The binder covers a surface of a TIGR03067 domain-containing protein from Planctomycetia, where largely hydrophobic strands are bordered by mostly polar loops and a short helical stretch carrying both kinds of charge.

Target sequence: MKRAHFGYLFRGALALLMSMTTLASADDAKEAAIKKDHKLIEGTWRIKTLEVNGNKADAADATKFTVVNGSDGTWSLHSEGNEVAKGTSTIDPTQKPKTIDFTPTSGQDQGQTMRGIYELKKNTRKLCFAPAGRNRPTEFSSTAENQHILVKFEREKGK

Starting design, a 65-residue minibinder: MSPREELFASIYLKMMGFTLEEEERIRRFLEAQGITEPFAASREDGDLVIYDFADPDRRVVYRIR

Predicted starting complex, target first:
Amino acid sequence: MKRAHFGYLFRGALALLMSMTTLASADDAKEAAIKKDHKLIEGTWRIKTLEVNGNKADAADATKFTVVNGSDGTWSLHSEGNEVAKGTSTIDPTQKPKTIDFTPTSGQDQGQTMRGIYELKKNTRKLCFAPAGRNRPTEFSSTAENQHILVKFEREKGK
Amino acid sequence: MSPREELFASIYLKMMGFTLEEEERIRRFLEAQGITEPFAASREDGDLVIYDFADPDRRVVYRIR
């Protein structure tokens, strides 16, 4: 067996291995970004401003809502302390704006997925999403025409 | 429904993953049942089963189709 054939085969195998390592590293980086934002999202967040279909809620009504988020993408919406909806979510913090998809759950069933965008800081969060069946928002706005929901949250103390 | 009641119903239905067309039909049904807020709901074999938090023994059923 000539050294040229063995050397050529060895180089090909090495190149494939390096390519697989690079793909695994890219997947790890995206997963790390997701985990980072899920940790920041975790906790209880109170709505401070709420716009629905271009209508801004009074602060007294908006602040009745809280969202409890898990670090695994679970969420529950509460009105005056009563759970009124829950579900799962997936995020892609590598997009601009960062994207979030909500899927409501109920027993064995799920609702239709809603598509949204978000901004996230340590103690504040901005979220804009469309009703089910509508395209993802491209900007943080709520109008009668776009029917988007635009929400600003503050993290509750100790949560 | 008052504007406050409409806001709450709109949020609840949107967060359950209904389209705007479904939301309008369901909102009219909820008004007819006297369910304004708060409520919870679940999907069961093409039905929406609604629980009124103000009257926790009350269940109403909306056929999604």
């Amino acid at each position: 067996m000539k050294r040229a054939h063995f050397g050529y085969l060895f180089r090909g195998a090495l190149a494939l291995l390096m390519s697989m390592t690079t793909l695994a590293s890219a997947d790890d980086a995206k997963e790390a970004a997701i985990k980072k934002d899920h940790k920041l999202i975790e906790g209880t967040w109170r709505i401070k401003t709420l716009e629905v279909n271009g209508n801004k809620a009074d602060a007294a009504d908006a602040t009745k809502f809280t969202v409890v988020n898990g670090s695994d993408g679970t969420w529950s919406l509460h009105s005056e302390g009563n759970e009124v909806a829950k579900g799962t979510s997936t995020i892609d913090p590598t997009q601009k704006p960062k994207t979030i998809d909500f899927t409501p759950t109920s027993g064995q069933d799920q609702g239709q997925t809603m598509r949204g965008i978000y901004e996230l800081k340590k103690n504040t969060r901005k979220l804009c999403f469309a009703p089910a069946g509508r395209n993802r928002p491209t900007e943080f706005s709520s109008t009668a025409e776009n029917q988007h929901i635009l929400v600003k949250f503050e993290r509750e103390k100790g949560k | 429904m008052s504007p406050r009641e409409e806001l709450f119903a709109s949020i609840y239905l949107k967060m359950m993953g209904f389209t705007l067309e479904e939301e309008e039909r369901i909102r009219r049904f909820l008004e007819a049942q006297g369910i304004t807020e708060p409520f919870a709901a679940s999907r069961e074999d093409g039905d929406l089963v609604i629980y009124d938090f103000a009257d926790p023994d009350r269940r109403v059923v909306y056929r999604i189709r």

All structures, and all verdicts on whether binding rises, falls or holds, come from computation rather than measurement.

## Candidate 1

Q: What does Leu20→Asn do in the binder's second helix?

A: It is expected to make a far weaker binder. Leu20 rests against the target's Pro131, Arg134 and Gln147, whereas the asparagine variant cannot be placed reliably. A short amide probably cannot supply the nonpolar surface this patch needs.

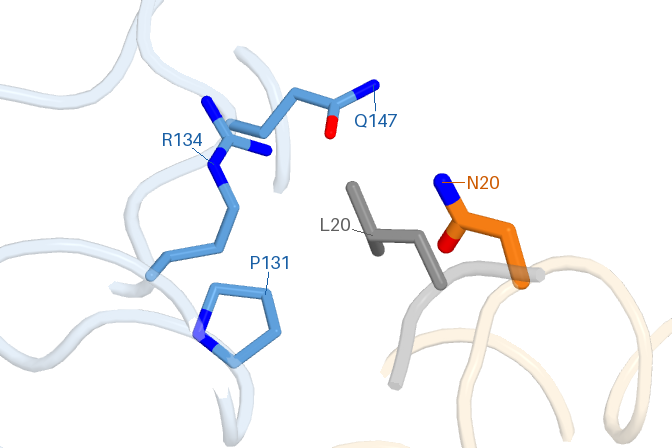
Leu20→Asn near the target's Pro131, Arg134 and Gln147, with the old side chain gray, the new one orange and target residues blue. Dashes in these pictures mark polar contacts in a single prediction; the description keeps to bonds found in a majority of the models.

## Candidate 2

Q: How does Phe39→Trp fare in the binder's first strand?

A: Predicted binding is about the same. Neither ring keeps a steady contact with the target, which may explain the indifference. Phe39 stays.

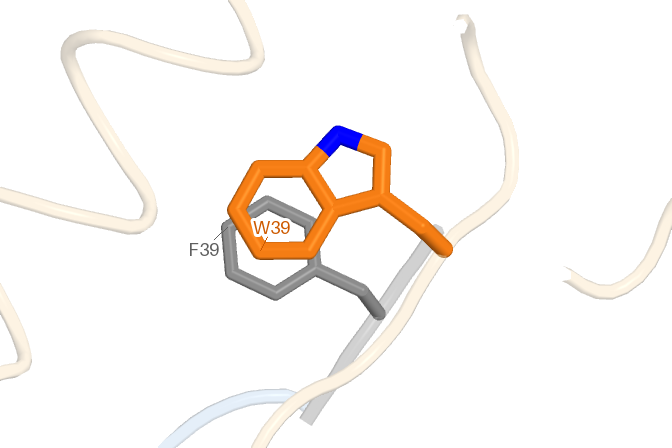
Phe39→Trp, with no target residue near enough to draw.

## Candidate 3

Q: What follows from Leu7→Gln/Ser42→Asn, in the binder's first helix and first strand?

A: A much weaker binder is expected, with no dependable pose. Leu7 lies against the target's Val52 and Ala57, while Ser42 only grazes target Ser106. A polar amide on that nonpolar patch is a plausible cause, although the two replacements are not separated.

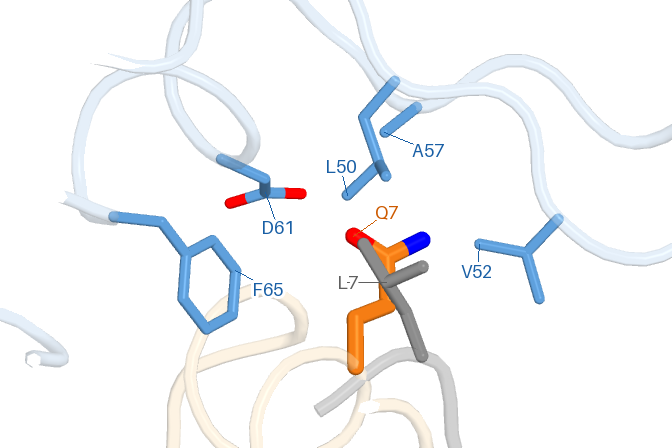
Leu7→Gln overlaid on the earlier pose, near the target's Leu50, Val52 and Ala57.

## Candidate 4

Q: What about Phe18→Asp/Ala40→Tyr, in a binder loop and the first strand?

A: The pair is expected to bind far more weakly. Phe18 brushes the target's Pro131 and Ala132, and Ala40 has no lasting partner. The variant has no trustworthy pose, and such sparse contacts do not reveal whether the new charge or the added bulk is responsible.

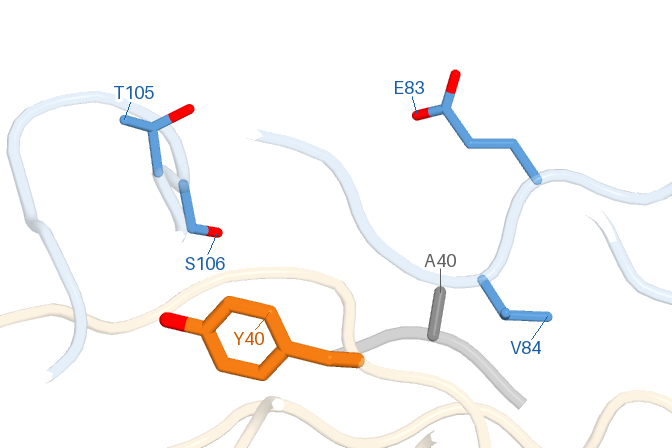
Ala40→Tyr overlaid on the earlier pose, near the target's Glu83, Val84, Thr105 and Ser106.

## Candidate 5

Q: How does the binder respond to Arg4→Glu/Phe8→Leu in its first helix?

A: It is expected to be a weaker binder. Arg4 forms a salt bridge with target Asp61, close to the like charge of target Lys64. Glu4 instead pairs with Lys64 and hydrogen-bonds to target Ser79, but approaches the target's negative Glu80. Leu8 keeps Phe8's contact with target Phe65 and trades Asp61 for target Val84.

The pose shifts, and binder Ile11 loses the target's Leu50 and Val52. The new contacts apparently fail to compensate, though neither replacement can be blamed alone.

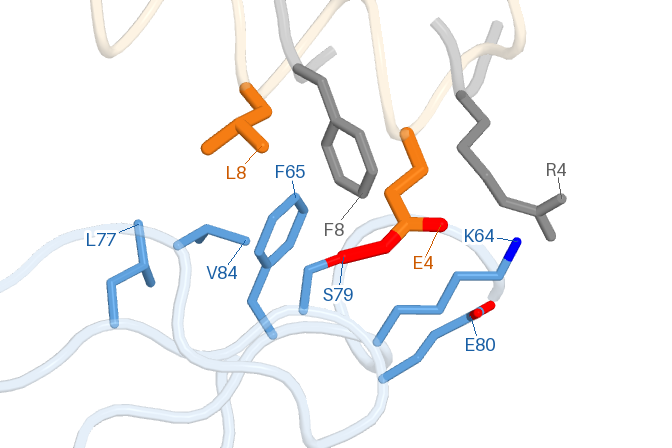
Arg4→Glu/Phe8→Leu near the target's Lys64, Phe65, Glu80 and Val84, with the old binder overlaid on the new pose.

## Candidate 6

Q: What is the effect of Arg4→Asn alone?

A: The candidate is expected to bind about equally well. Asn4 hydrogen-bonds to target Asp61 in place of the salt bridge, and binder Phe8 loses its contact with that aspartate. A neutral polar group may suffice, especially as it avoids repelling target Lys64. Arg4 is retained.

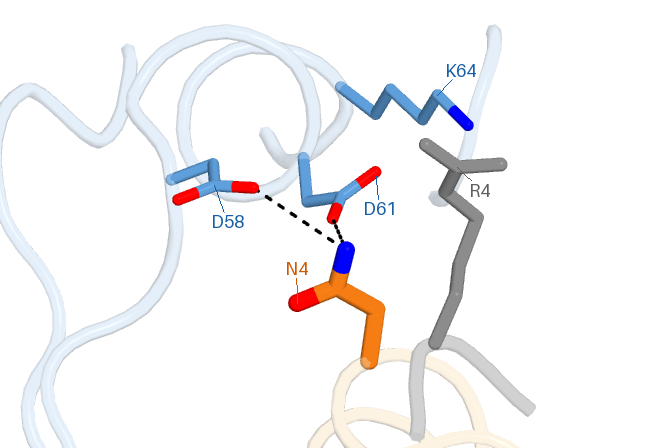
Arg4→Asn beside the target's Asp58, Asp61 and Lys64.

## Candidate 7

Q: And Arg4→Leu, at the same position?

A: This is expected to be a far weaker binder, and its placement is uncertain. Leucine can offer target Asp61 neither a salt bridge nor a side-chain hydrogen bond. Arginine, asparagine and glutamate all find polar partners here, suggesting that this charged edge needs a polar side chain.

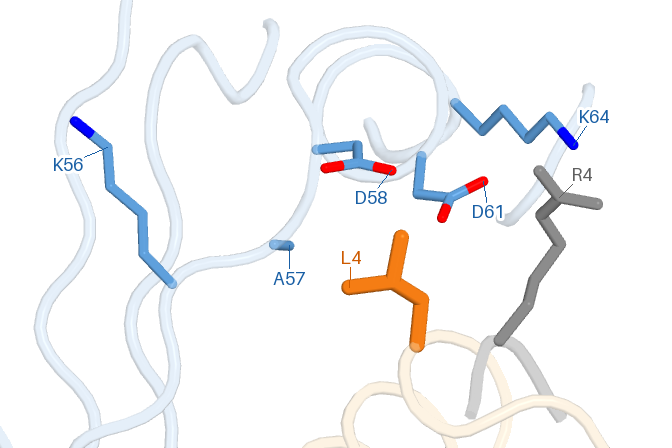
Arg4→Leu overlaid on the earlier pose, near the target's Asp58, Asp61 and Lys64.

## Candidate 8

Q: What does Arg27→Leu do in the binder's second helix?

A: It is expected to give a stronger binder, which becomes the best design so far. Neither residue steadily touches the target. Elsewhere, binder Arg4 gains a salt bridge to target Glu80, while Leu7 loses target Ala57 and Ile11 loses target Val52. These contacts do not clearly explain the gain; an effect on the binder's own fold is possible.

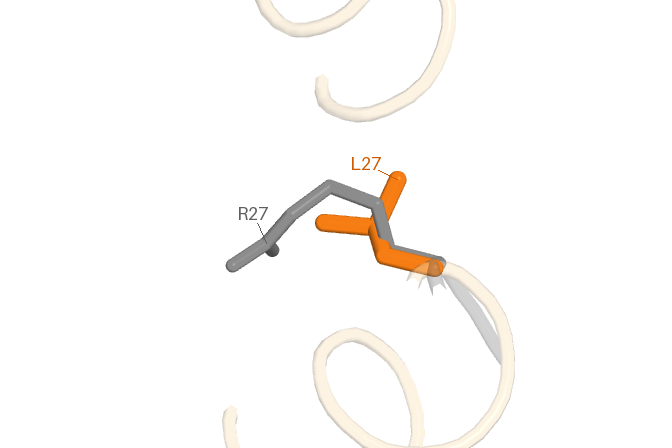
Arg27→Leu, with no target residue within drawing range.

## Candidate 9

Q: With Leu27 in place, what comes of Ile11→Ala/Val61→Arg, in the binder's first helix and third strand?

A: A stronger binder is expected, and both replacements carry forward. Ile11 contacts the target's Leu50 and Phe65, whereas Ala11 meets its Val52. Binder position 61 has no steady contact before or after.

Binder Leu7 gains the target's Asn55 and Ala57, and Phe8 gains its Leu50, though other contacts go, including Arg4's bridge to target Glu80. The smaller alanine may let the helix settle differently, but Arg61 could also contribute indirectly.

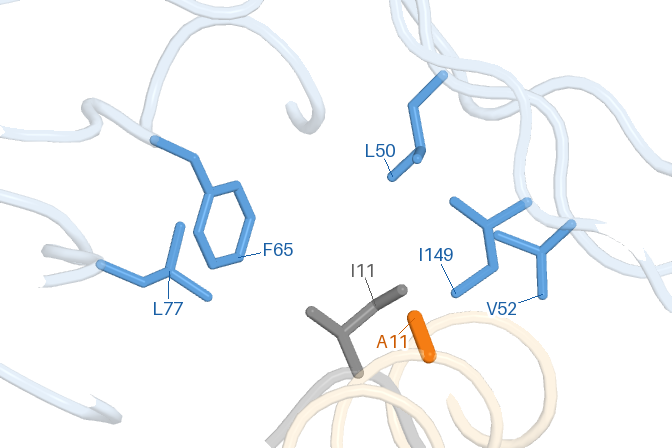
Ile11→Ala among the target's Leu50, Val52 and Phe65.

## Candidate 10

Q: How does Met16→Asn/Arg43→Tyr fare, in the binder's first helix and first strand?

A: Binding is predicted to be far weaker, with no reliable pose. Met16 leans on target Ser106, while Arg43 lies against target Asp109 and shares a backbone hydrogen bond with it. Losing methionine's packing or the positive charge beside an aspartate could each be costly.

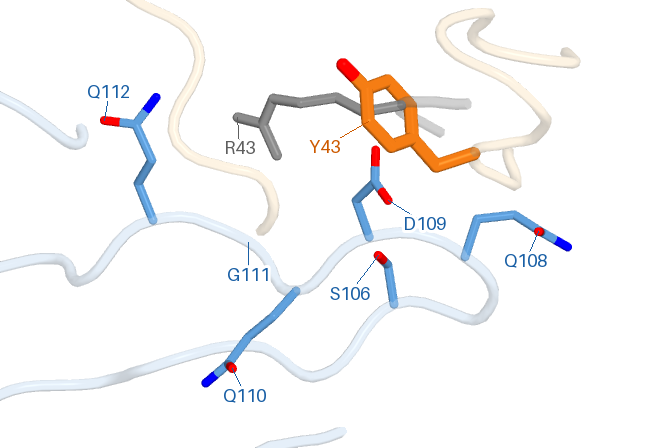
Arg43→Tyr overlaid on the earlier pose, near the target's Ser106, Asp109 and Gln110.

## Candidate 11

Q: What happens with Gly17→Tyr/Glu22→Asn, in a binder loop and the second helix?

A: The result is expected to be a much weaker binder. Gly17 lightly meets the target's Pro104, Gln112, Met114 and Ala132, and Glu22 just reaches the same Gln112. No convincing pose emerges afterward. Tyrosine may crowd a space that fits glycine, although Asn22 could share the blame.

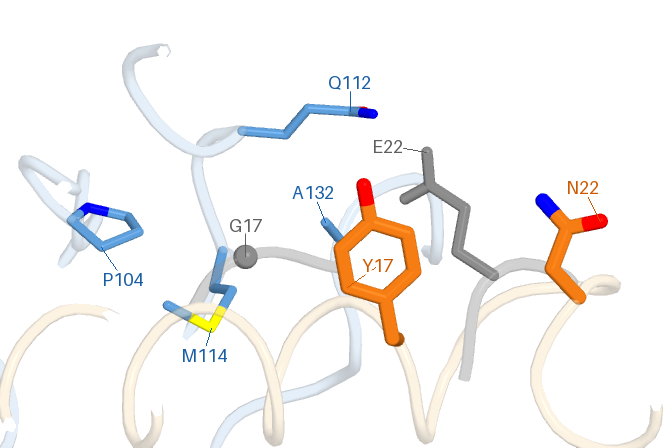
Gly17→Tyr/Glu22→Asn overlaid on the earlier pose, near the target's Pro104, Gln112, Met114 and Ala132.

## Candidate 12

Q: What is the effect of Pro38→Gly, in the loop before the binder's first strand?

A: The candidate is expected to be a stronger binder and is now the best design so far. Neither residue holds a target contact. However, binder Tyr12 gains packing and a hydrogen bond with target Val84, and Gly17's backbone gains a hydrogen bond to target Gln112. Some contacts disappear, including Met16's with target Ser106. A more flexible loop may allow the interface to readjust.

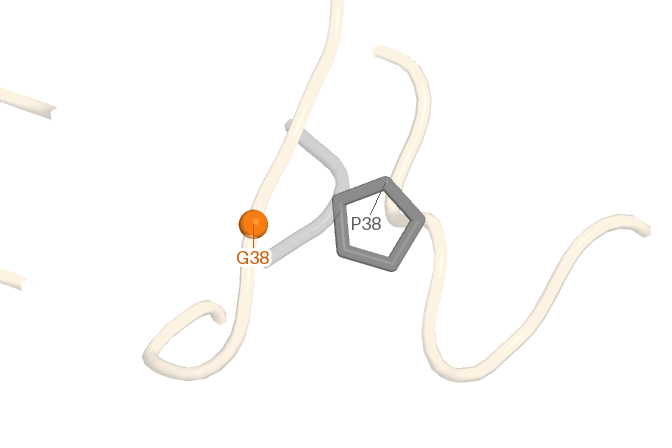
Pro38→Gly, with no target residue close enough to show.

## Candidate 13

Q: What does Phe18→Leu do in the loop between the binder's helices?

A: Expected binding is essentially unchanged, so Phe18 stays. Both side chains skim the target's Pro131 and Ala132. Binder Leu20 gains target Arg134, while the losses include a hydrogen bond from Gly17 to target Gln112. An aromatic ring seems unnecessary here.

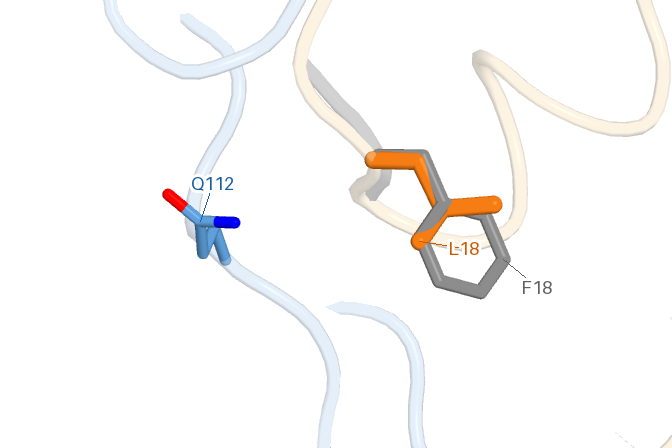
Phe18→Leu beside the target's Gln112.

## Candidate 14

Q: What about Leu20→Gln/Ala41→Ser, in the binder's second helix and first strand?

A: Together they are expected to make a weaker binder. Gln20 keeps leucine's contact with target Gln147 but loses target Pro131, while position 41 only grazes target Val84 either way. Binder Lys14 also loses Gln147, and Asp45 loses its hydrogen bond to target Asp109. Together with Leu20→Asn, this suggests a preference for nonpolar packing at position 20, though Ser41's share is unknown.

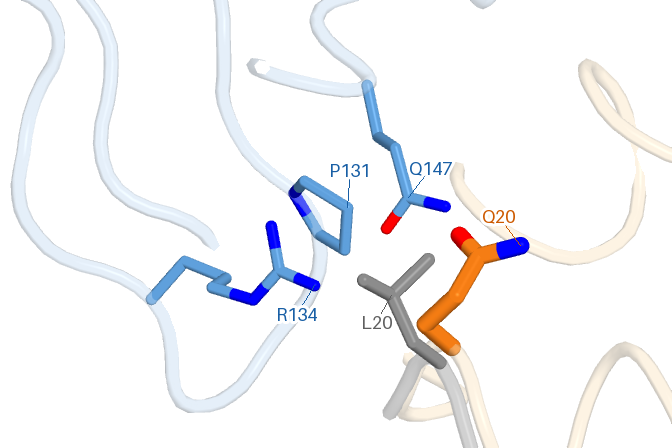
Leu20→Gln beside the target's Pro131, Arg134 and Gln147.

## Candidate 15

Q: How does Gly17→Ser/Ser42→His fare, in a binder loop and the first strand?

A: A far weaker binder is expected, one that cannot be positioned with confidence. Gly17 hydrogen-bonds through its backbone to target Gln112, whereas Ser42 scarcely reaches target Ser106. Even a small side chain might disturb the glycine's close approach, but neither position is ever changed alone.

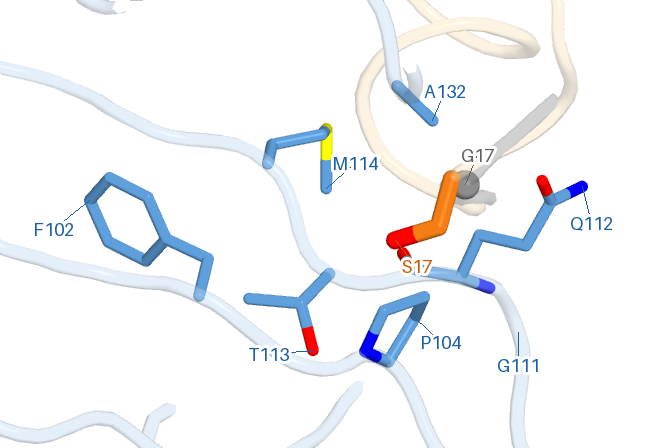
Gly17→Ser overlaid on the earlier pose, near the target's Pro104, Gln112 and Met114.

## Candidate 16

Q: What follows from Leu7→Ser in the binder's first helix?

A: It is expected to be a much weaker binder, with no credible pose. Leu7 nestles against the target's Val52, Asn55 and Ala57, a patch that small, polar serine probably cannot cover. The earlier glutamine variant also fits a need for a hydrophobic side chain.

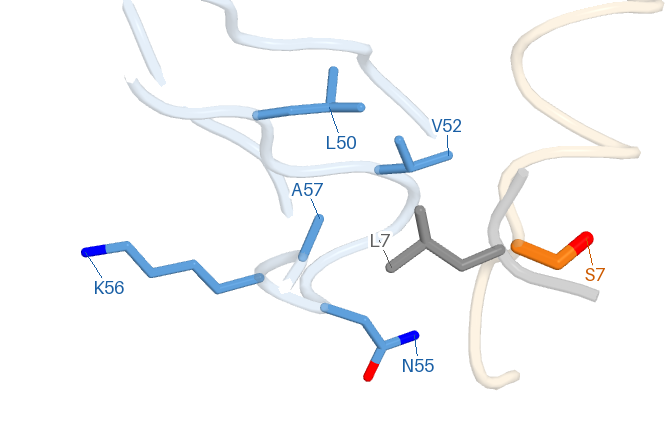
Leu7→Ser overlaid on the earlier pose, near the target's Val52, Asn55 and Ala57.

## What the target wants

The best design overall carries Ile11→Ala/Arg27→Leu/Pro38→Gly/Val61→Arg. It is expected to be a far stronger binder than the start, and its interface is modelled with confidence.

Final sequence: MSPREELFASAYLKMMGFTLEEEERILRFLEAQGITEGFAASREDGDLVIYDFADPDRRVRYRIR

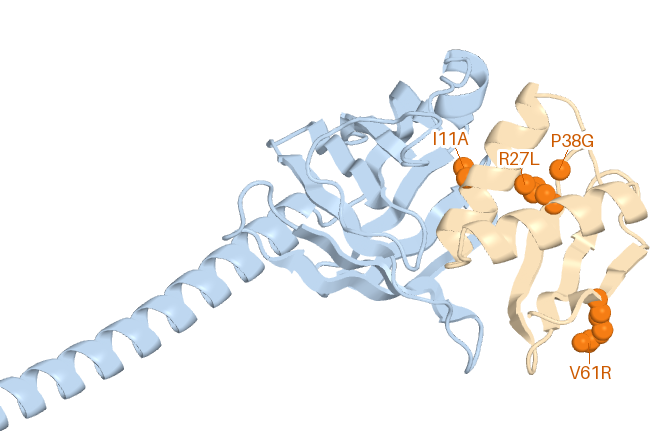
The final complex, with the target pale blue, the binder pale orange and side chains that differ from the start as orange spheres.

The predictions favor a hydrophobic face on the binder's first helix. Leu7 covers the patch around target Val52, Phe8 meets the target's Leu50 and Phe65, Tyr12 its Val84, and Met15 its Trp75 and Phe129, although Tyr12 and Met15 are never varied. At the edge, binder position 4 suits a polar partner for target Asp61, either arginine or asparagine.

Beyond that helix, they favor leucine at binder position 20 against the target's Pro131 and Gln147, and accept phenylalanine or leucine at 18. Paired replacements suggest keeping Gly17 beside target Gln112 and Arg43 beside target Asp109. A small Ala11 is favored together with Arg61, and Leu27 and Gly38 each help without steady target contact.

The replacements to avoid are polar residues at binder positions 7 and 20, leucine at 4 and, less certainly, any side chain at 17.